# Mutating a minibinder against an SMP-30/Gluconolactonase/LRE-like protein

The target was an SMP-30/Gluconolactonase/LRE-like region domain-containing protein from leotiomyceta.

Target sequence: MEAELPFAHEAGVYFPDQDSLFVTSNRCKIQEIDDDAIMIHKLVRERDGKWTKSKIDADIPMANGGVNYLNGVLFCAQGHHSTKGGLVLMDARPPYRVQTLVNSYHGRRFNSLNDVVIKSDGSVWFTDPVYGSEQGFCPKPQLPNQLYRFEPDTGNIRAVADGFGRPNGLCFSPDEQTLYVTDTDWVHGDGTIDDTRASTIYAFDVIQRSGADFLANRRVFAMADTGIPDGIKCDTVGNVFSGCGDGLNVWSAGGTLIGKILVPGGVANFCFGRSGELFLLNETKFWVAKIASSIRGALLEGMGIGCDESKQK

Starting binder: MTIRILVLDPRRFPPFRIGEIVEDGVVRPVDEVEVDPDDLRPGDEIVIDIDVDGDRARARVRIRRRR

Backbone model:
């Protein structure tokens, strides 16, 4: 007689060739280990249109956000008291082997990695808020709440933006000249809410200096009017989508709210599917929304793994 | 259950329709419902009332206008 499993909380990493996606759960108490856990599920749409859900048994401590990387999922592992978090690459097919790419900033463990995005040059950008410590499963933080850029080929890592309350979701604009980062300081890991703290989408210019990426001209892009702007992604024309307390909110590239898909209980994260598909993560429910077939996710399109490339002749 | 789509800018907001609802791995096909974008005004809501009965879901669609 267990409560309904909140399997659909974070990540949302779609693979068109398998017609499947990976999701991470909200925090669950597992009686067998008497501790908190995060479960990874694979949702597969079969050829007859039915969806199957299966738990993935991979050694990734408290996985949260994730992104397509190589032929797998690059997860944000938040970590646990006894196990460092980090960026962990998991195969997208059985036996789902894992490989840690980075687990510290020059020997200082990360706080609790939250979300991650890949730039077209292969660099990996991710957020490291203190939610794991505040929720009681990670040790005291050793680093500020900040955003990092990591180069897998060299192992180089840089902190590239600070001054956040709780940095959460992030995504590039289609041309990668803008980086959007959500700040979810409005809610802390103990569940406290303060209307005077950020519930904000920041925008940064991505500029080149001395052969390296830098972030400049931080500005408020938008504020979520209900809850927090959690997951964030762009479509190919630069509209900004974010999972919020009332559902999926959509802004133009100029920061004007242009509409919402209102889902009871809100949307934490989501991903684009094939052309015209959105997969909305609603905790105990998973929604397939159909929108105009011209609407495509910028990340998958930029990676060359978009839907309409199945006809390779 | 009720899904609402708030359209603040009908020229820029992507056209939207519902084709499937998936709950806990169970697919409930929904009658496709399409709203002509030319019928929408700023601030309209597309209200989709979904009646779930076992393996089936039926949808009714209306436009709600506050003025």
């Amino acid at each position: 007689m267990e409560a309904e499993l909140p399997f659909a909380h974070e990540a949302g990493v779609y693979f068109p060739d398998q017609d499947s996606l990976f999701v991470t759960s909200n925090r669950c108490k597992i009686q067998e280990i008497d501790d908190d856990a995060i479960m990874i599920h694979k949702l597969v749409r079969e050829r007859d249109g039915k969806w199957t859900k299966s738990k993935i048994d991979a050694d990734i401590p408290m996985a949260n956000g994730g992104v397509n990387y190589l032929n797998g999922v690059l997860f944000c592992a938040q970590g646990h008291h006894s196990t460092k978090g980090g960026l962990v690459l998991m195969d997208a097919r059985p036996p789902y082997r894992v490989q840690t790419l980075v687990n510290s900033y020059h020997g200082r463990r990360f706080n609790s990695l939250n979300d991650v995005v890949i730039k077209s040059d292969g660099s990996v950008w991710f957020t490291d808020p203190v939610y794991g410590s505040e929720q009681g499963f990670c040790p005291k933080p050793q680093l500020p709440n900040q955003l990092y850029r990591f180069e897998p080929d060299t192992g180089n890592i840089r902190a590239v933006a600070d001054g956040f309350g709780r940095p959460n979701g992030l995504c590039f604009s289609p041309d990668e000249q803008t980086l959007y980062v959500t700040d979810t300081d409005w809610v802390h890991g103990d569940g406290t809410i303060d209307d005077t703290r950020a519930s904000t989408i920041y925008a940064f210019d991505v500029i080149q200096r001395s052969g390296a990426d830098f972030l400049a001209n931080r500005r408020v892009f938008a504020m979520a009017d209900t809850g927090i702007p959690d997951g964030i992604k762009c479509d190919t024309v630069g509209n900004v989508f974010s999972g919020c307390g009332d559902g999926l909110n959509v802004w133009s590239a100029g920061g004007t709210l242009i509409g919402k898909i209102l889902v009871p209980g809100g949307v934490a994260n989501f991903c684009f599917g094939r052309s015209g598909e959105l997969f909305l993560l609603n905790e105990t429910k998973f929604w397939v929304a159909k929108i105009a077939s011209s609407i495509r996710g910028a990340l998958l399109e930029g990676m060359g793994i978009g839907c309409d490339e199945s006809k390779q002749k | 259950m009720t899904i609402r789509i708030l359209v603040l800018d009908p020229r820029r907001f992507p056209p939207f329709r519902i084709g499937e609802i998936v709950e806990d791995g169970v697919v409930r096909p929904v009658d496709e419902v399409e709203v002509d974008p030319d019928d929408l005004r700023p601030g309209d809501e597309i209200v989709i009332d979904i009646d779930v009965d076992g393996d089936r879901a039926r949808a009714r669609v209306r436009i709600r206008r506050r003025r």

All structures and effects described here are computed predictions, plausible but untested by experiment.

## 1. G25I

Binder G25 sat in a loop, just grazing target W51. With G25I, the binder was predicted to hold the target less strongly. The mutant could not be placed reliably, so there were no new contacts to interpret. Glycine allows backbone angles that a β-branched residue resists, and the loop may have needed that freedom. The starting design remained the current lead.

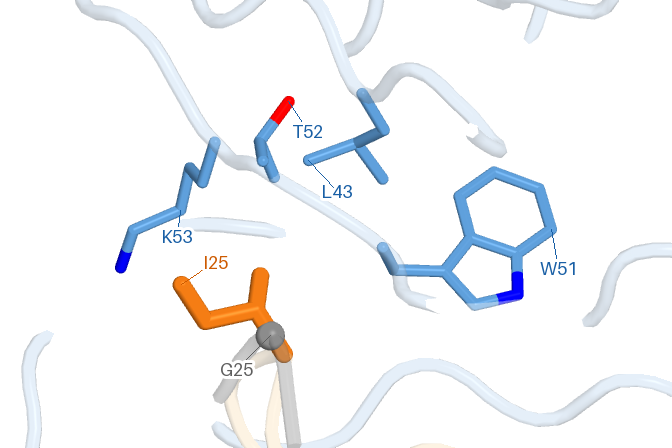
G25I beside target L43, W51, T52 and K53, with the old side chain gray, the new one orange and target residues blue. Only one of the repeated predictions is pictured each time, with dashes for its possible hydrogen bonds; the description keeps to bonds found in a majority of the models.

## 2. R12Q, R17Y and E23R

Binder loop residue R12 hydrogen-bonded to target S252 and lay against I258. On the binder's second strand, R17 paired its backbone with target K290, and E23 rested on target K285. The three mutations together were predicted to be affinity-reducing.

Y17 preserved the old contacts and R23 added a salt bridge to target E4, but Q12 lost the bond to S252. That loss may have contributed, as may the positive charge placed beside K285, though this mutant could not separate them.

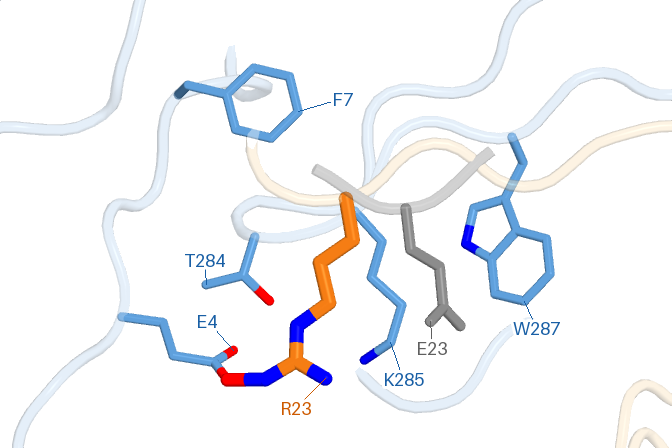
E23R with target E4, F7, T284, K285 and W287.

## 3. D9E

D9, in a binder loop, leaned on target I258 and shared a backbone hydrogen bond with it. Predicted affinity after D9E was reduced. Glutamate kept both interactions and the same charge, so the contacts did not explain the cost of the extra methylene.

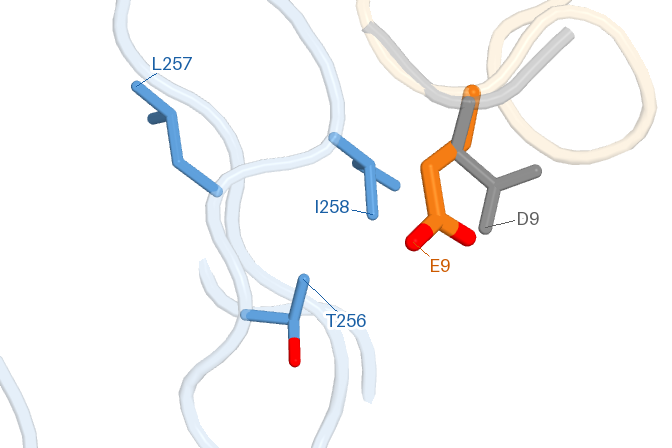
D9E beside target T256, L257 and I258.

## 4. R4E, R12G and V22A

R4, on the binder's first strand, lay against target L262 and paired with its backbone, while R12 touched target S252 and I258. On the second strand, V22 nestled against target W51 and F286, with a backbone bond to the latter. The computed effect of the three mutations on binding was strongly negative.

No dependable binding mode emerged. A reversed charge, a more flexible loop and a smaller hydrophobic side chain were all plausible causes.

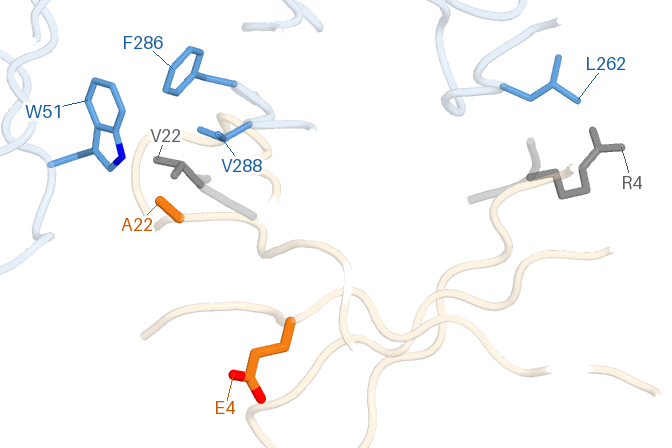
V22A and R4E with target W51, L262, F286 and V288, the mutant superimposed on the earlier design's pose.

## 5. F13L

The ring of binder loop residue F13 covered target V250, I258 and G259. Given F13L, the binder was expected to bind less strongly. Leucine still reached V250 and G259 but lost I258. Glycine leaves a flat stretch of backbone exposed, and a broad ring probably covered this patch better than a smaller, branched side chain.

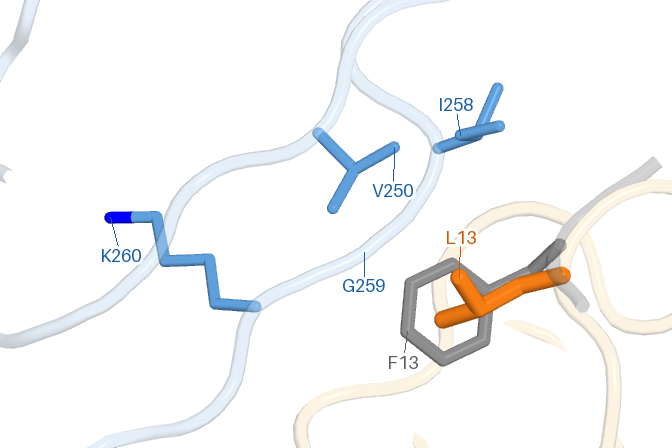
F13L against target V250, I258, G259 and K260.

## 6. I3F

On the binder's first strand, I3 rested against target W287. The prediction classed I3F as affinity-reducing. Phenylalanine kept W287 and also reached target I261 and V263, so the contacts offered no obvious reason. The larger ring may have fitted awkwardly despite touching more of the surface.

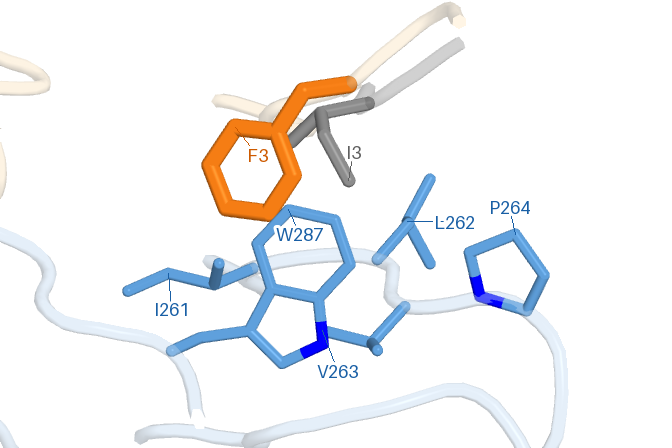
I3F among target I261, L262, V263, P264 and W287.

## 7. F16I

Binder F16, in the loop just before the second strand, contacted target I261 and I291. Modelled affinity after F16I improved, and this mutant became the current lead.

Isoleucine retained both partners, and binder I3 gained a contact with target V263. A compact aliphatic side chain probably suited the space between the two target isoleucines, letting the binder settle more closely.

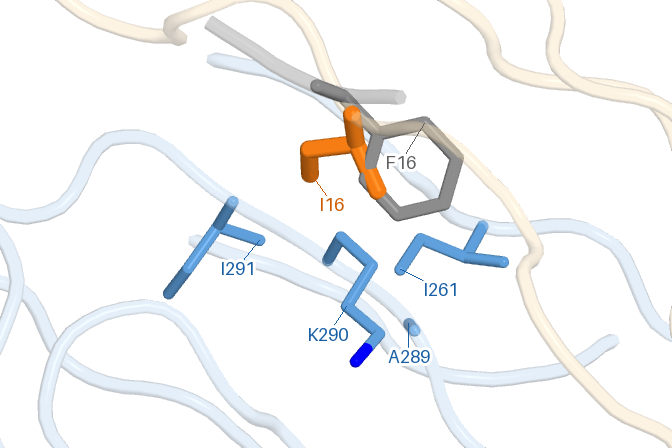
F16I with target I261, A289, K290 and I291.

## 8. I5A, L8A and G19N

Binder I5, on the first strand, only brushed target K260. Loop residue L8 lay across target L257 and I258, with a backbone bond to I258, and second-strand G19 paired with the backbone of target V288. The predicted effect of these mutations on binding was sharply negative relative to the current lead.

The mutant's position on the target was uncertain. Trimming two hydrophobic side chains could have weakened the interface or the binder's own fold, but G19N could not be excluded.

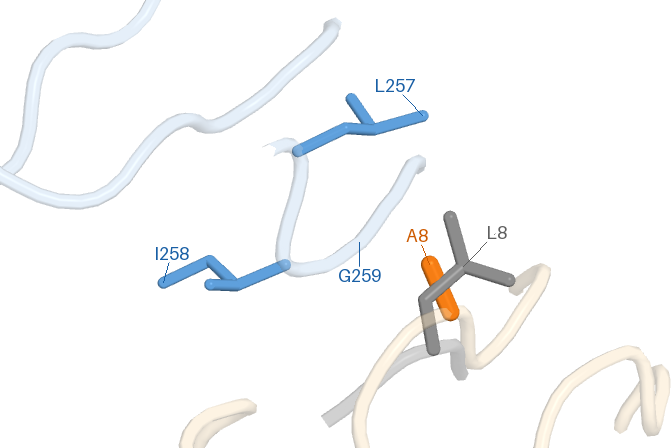
L8A beside target L257, I258 and G259.

## 9. M1F, F13T and E23R

At the start of the binder's first strand, M1 touched target K285 and W287. Binder F13 covered target V250 and I258 through K260, and E23 met target K285. With all three mutations, the binder was predicted to bind far less strongly.

Again there was no trustworthy complex to inspect. Losing the ring at position 13 was a reasonable suspect after F13L, although either companion mutation could have added to the damage.

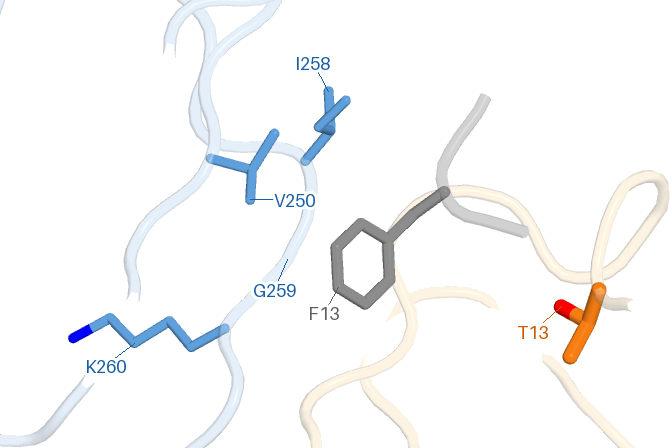
F13T with target V250, I258, G259 and K260, the mutant overlaid on the earlier design's pose.

## 10. G19L, E20L and V27S

On the binder's second strand, G19 and E20 both made backbone bonds to target V288. E20 also leaned on that valine and hydrogen-bonded to target W51, which binder V27 touched from the third strand. The combination was computed to be affinity-enhancing, and all three mutations joined F16I in the current lead.

S27 stayed against W51 and gained a hydrogen bond to its backbone. The leucines made only glancing contacts, L19 with target V288 and A289, and L20 with target W287 and V288. Binder I16 lost target I261, and binder I18 lost W287. The new polar bond or leucine's greater preference for strands over glycine might have helped, but the contacts gave no clear explanation and no mutation could be credited alone.

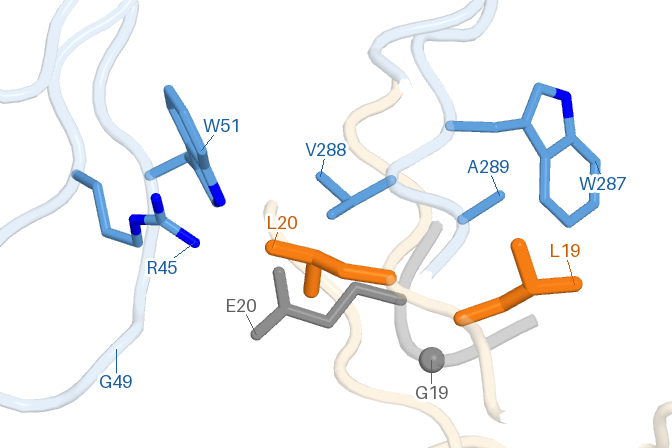
E20L and G19L with target R45, G49, W51, W287, V288 and A289.

## 11. R17H

Binder R17 paired its backbone with target K290, bringing two positive side chains close together. Predicted affinity after R17H was essentially unchanged, and the mutation was not kept. Histidine preserved the backbone bond and relieved the like-charge pairing, which suggested that the repulsion had cost little.

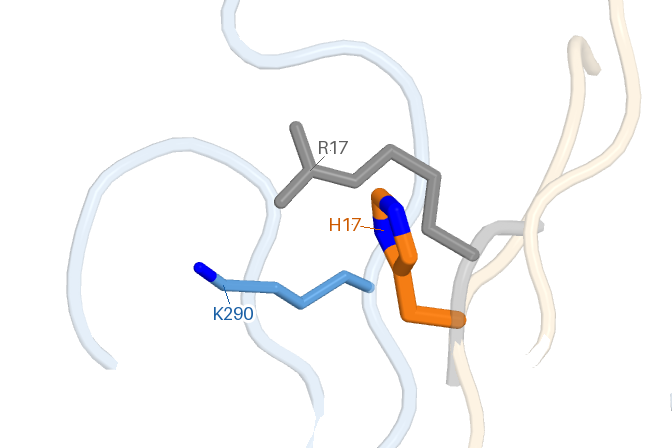
R17H next to target K290.

## 12. M1Y, L8K and R17E

Binder M1 lay on target K285 and W287, L8 on target L257 and I258, and R17 alongside target K290. The modelled effect of the three mutations on binding was about neutral, so the current lead stood.

Y1 and K8 kept their predecessors' contacts, and E17 kept the backbone bond. Binder I16 regained target I261, while binder I18 picked up K290. Lysine's long aliphatic stem apparently could stand in for leucine, although opposing effects might have cancelled.

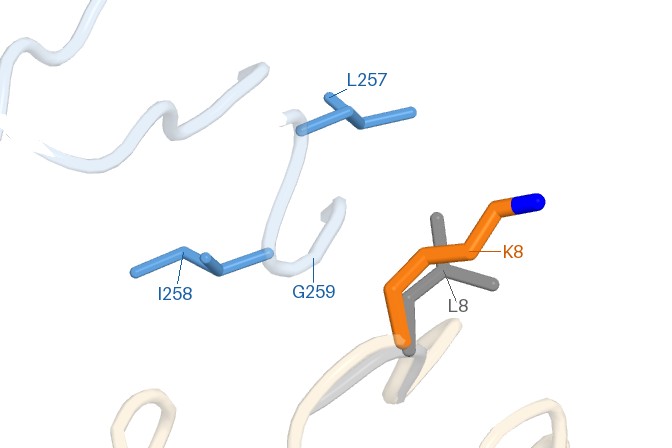
L8K against target L257, I258 and G259.

## 13. L6Y

L6, on the binder's first strand, pressed against target K260 and hydrogen-bonded to its backbone. A binder carrying L6Y was expected to bind less strongly. The backbone bond survived, but the packing disappeared. Leucine probably fitted along the lysine's methylenes in a way the rigid ring could not.

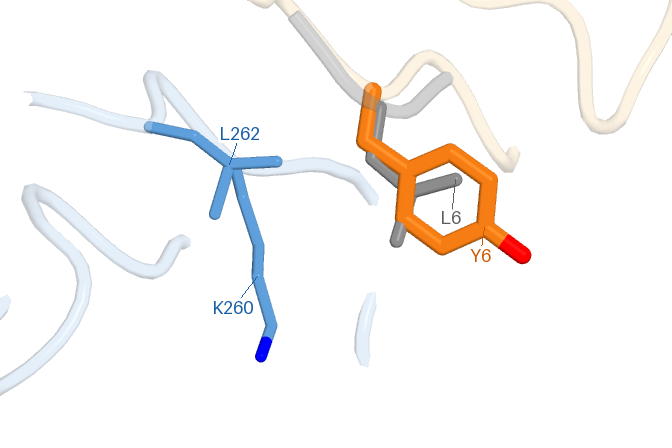
L6Y beside target K260 and L262.

## 14. D24Q

In the current lead, binder loop residue D24 made only a faint contact with target T284. D24Q was predicted to be roughly affinity-neutral and was not carried forward. Glutamine reached target L5 and hydrogen-bonded to its backbone. Such a bond may do little more than replace one to water.

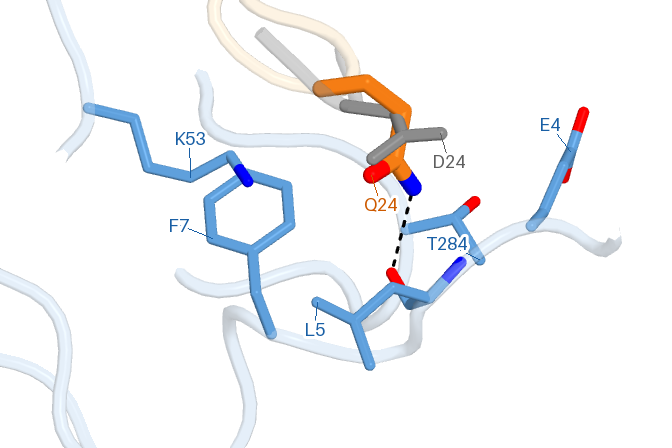
D24Q with target E4, L5, F7, K53 and T284.

## 15. I18E

Binder I18, on the second strand, sat against target A289. Computed affinity after I18E was greatly improved, making this mutant the current lead.

E18 lay along target K290 and formed a backbone hydrogen bond with it. Binder I16 gained target I261 and A289, and binder R17 gained target I291, while binder R12 lost its contact with target S252. The likeliest reading was that this segment had seated itself better against the target strand. Attraction between glutamate and lysine may have helped, though this structure showed no salt bridge between them.

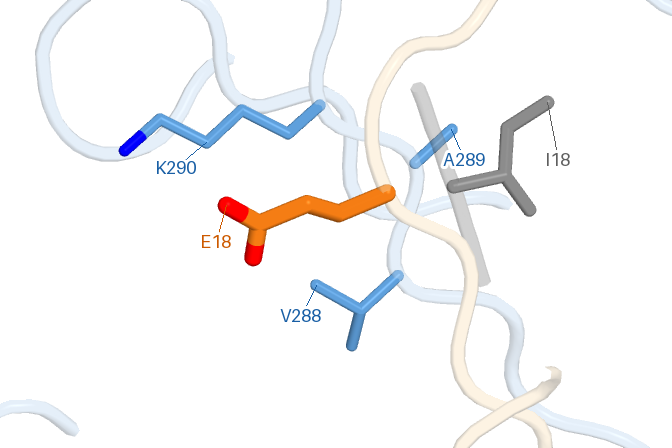
I18E alongside target V288, A289 and K290.

## 16. D24P

Binder D24 now lay near the similarly charged target E4. The predicted effect of D24P on binding was strongly negative, and the current lead was retained.

Proline contacted target F7 and K53, and binder E18 gained a salt bridge to target K290. Binder I16 exchanged target A289 for I291, and binder I50 lost target W287. These shifts hardly accounted for so large a drop. Since glutamine had been tolerated, proline's constrained backbone was a more likely cause than loss of the acid.

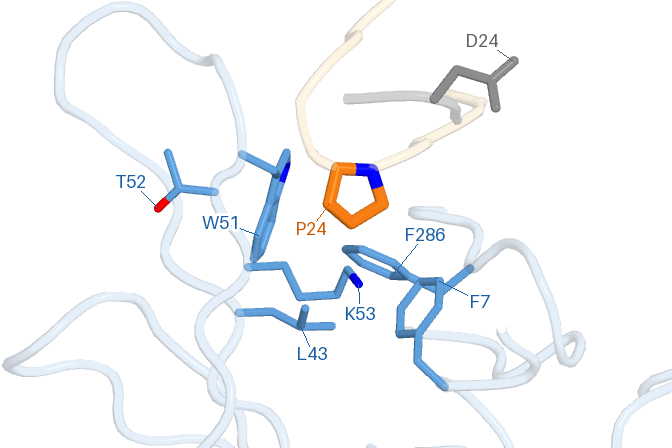
D24P with target F7, L43, W51, T52, K53 and F286, the old binder superimposed on the new pose.

## The final design and what the target wants

The best design was mutant 15, which carried F16I, I18E, G19L, E20L and V27S and was predicted to bind far better than the starting binder.

Final sequence: MTIRILVLDPRRFPPIRELLIVEDGVSRPVDEVEVDPDDLRPGDEIVIDIDVDGDRARARVRIRRRR

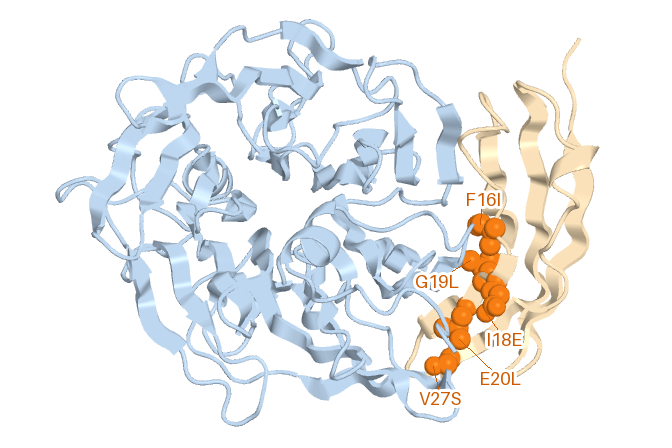
The whole final complex, with the target pale blue, the binder pale orange and side chains that differ from the start as orange spheres.

The predictions favored a binder that paired its backbone with two target strands. Binder R4, L6, L8 and D9 followed target L262, K260 and I258, while binder R17, E18, L20 and V22 followed target K290, V288 and F286. Hydrophobic packing surrounded these bonds, with binder M1, I3, L19, I21 and I50 gathered around target W287.

Among binder side chains, the predictions favored an aromatic ring at 13, aliphatic residues at 3, 6 and 16, and glutamate at 18 beside target K290. Leucines at 19 and 20 and serine at 27 were supported only as a set. Position 17 tolerated histidine, and 24 tolerated glutamine.

The predictions argued against the larger rings tried at 3 and 6, a smaller side chain at 13, glutamate at 9, and proline at 24 or isoleucine at 25, where the loop probably needed its freedom. Combinations that trimmed several interface side chains also fared badly, and extra contacts alone did not ensure better predicted binding.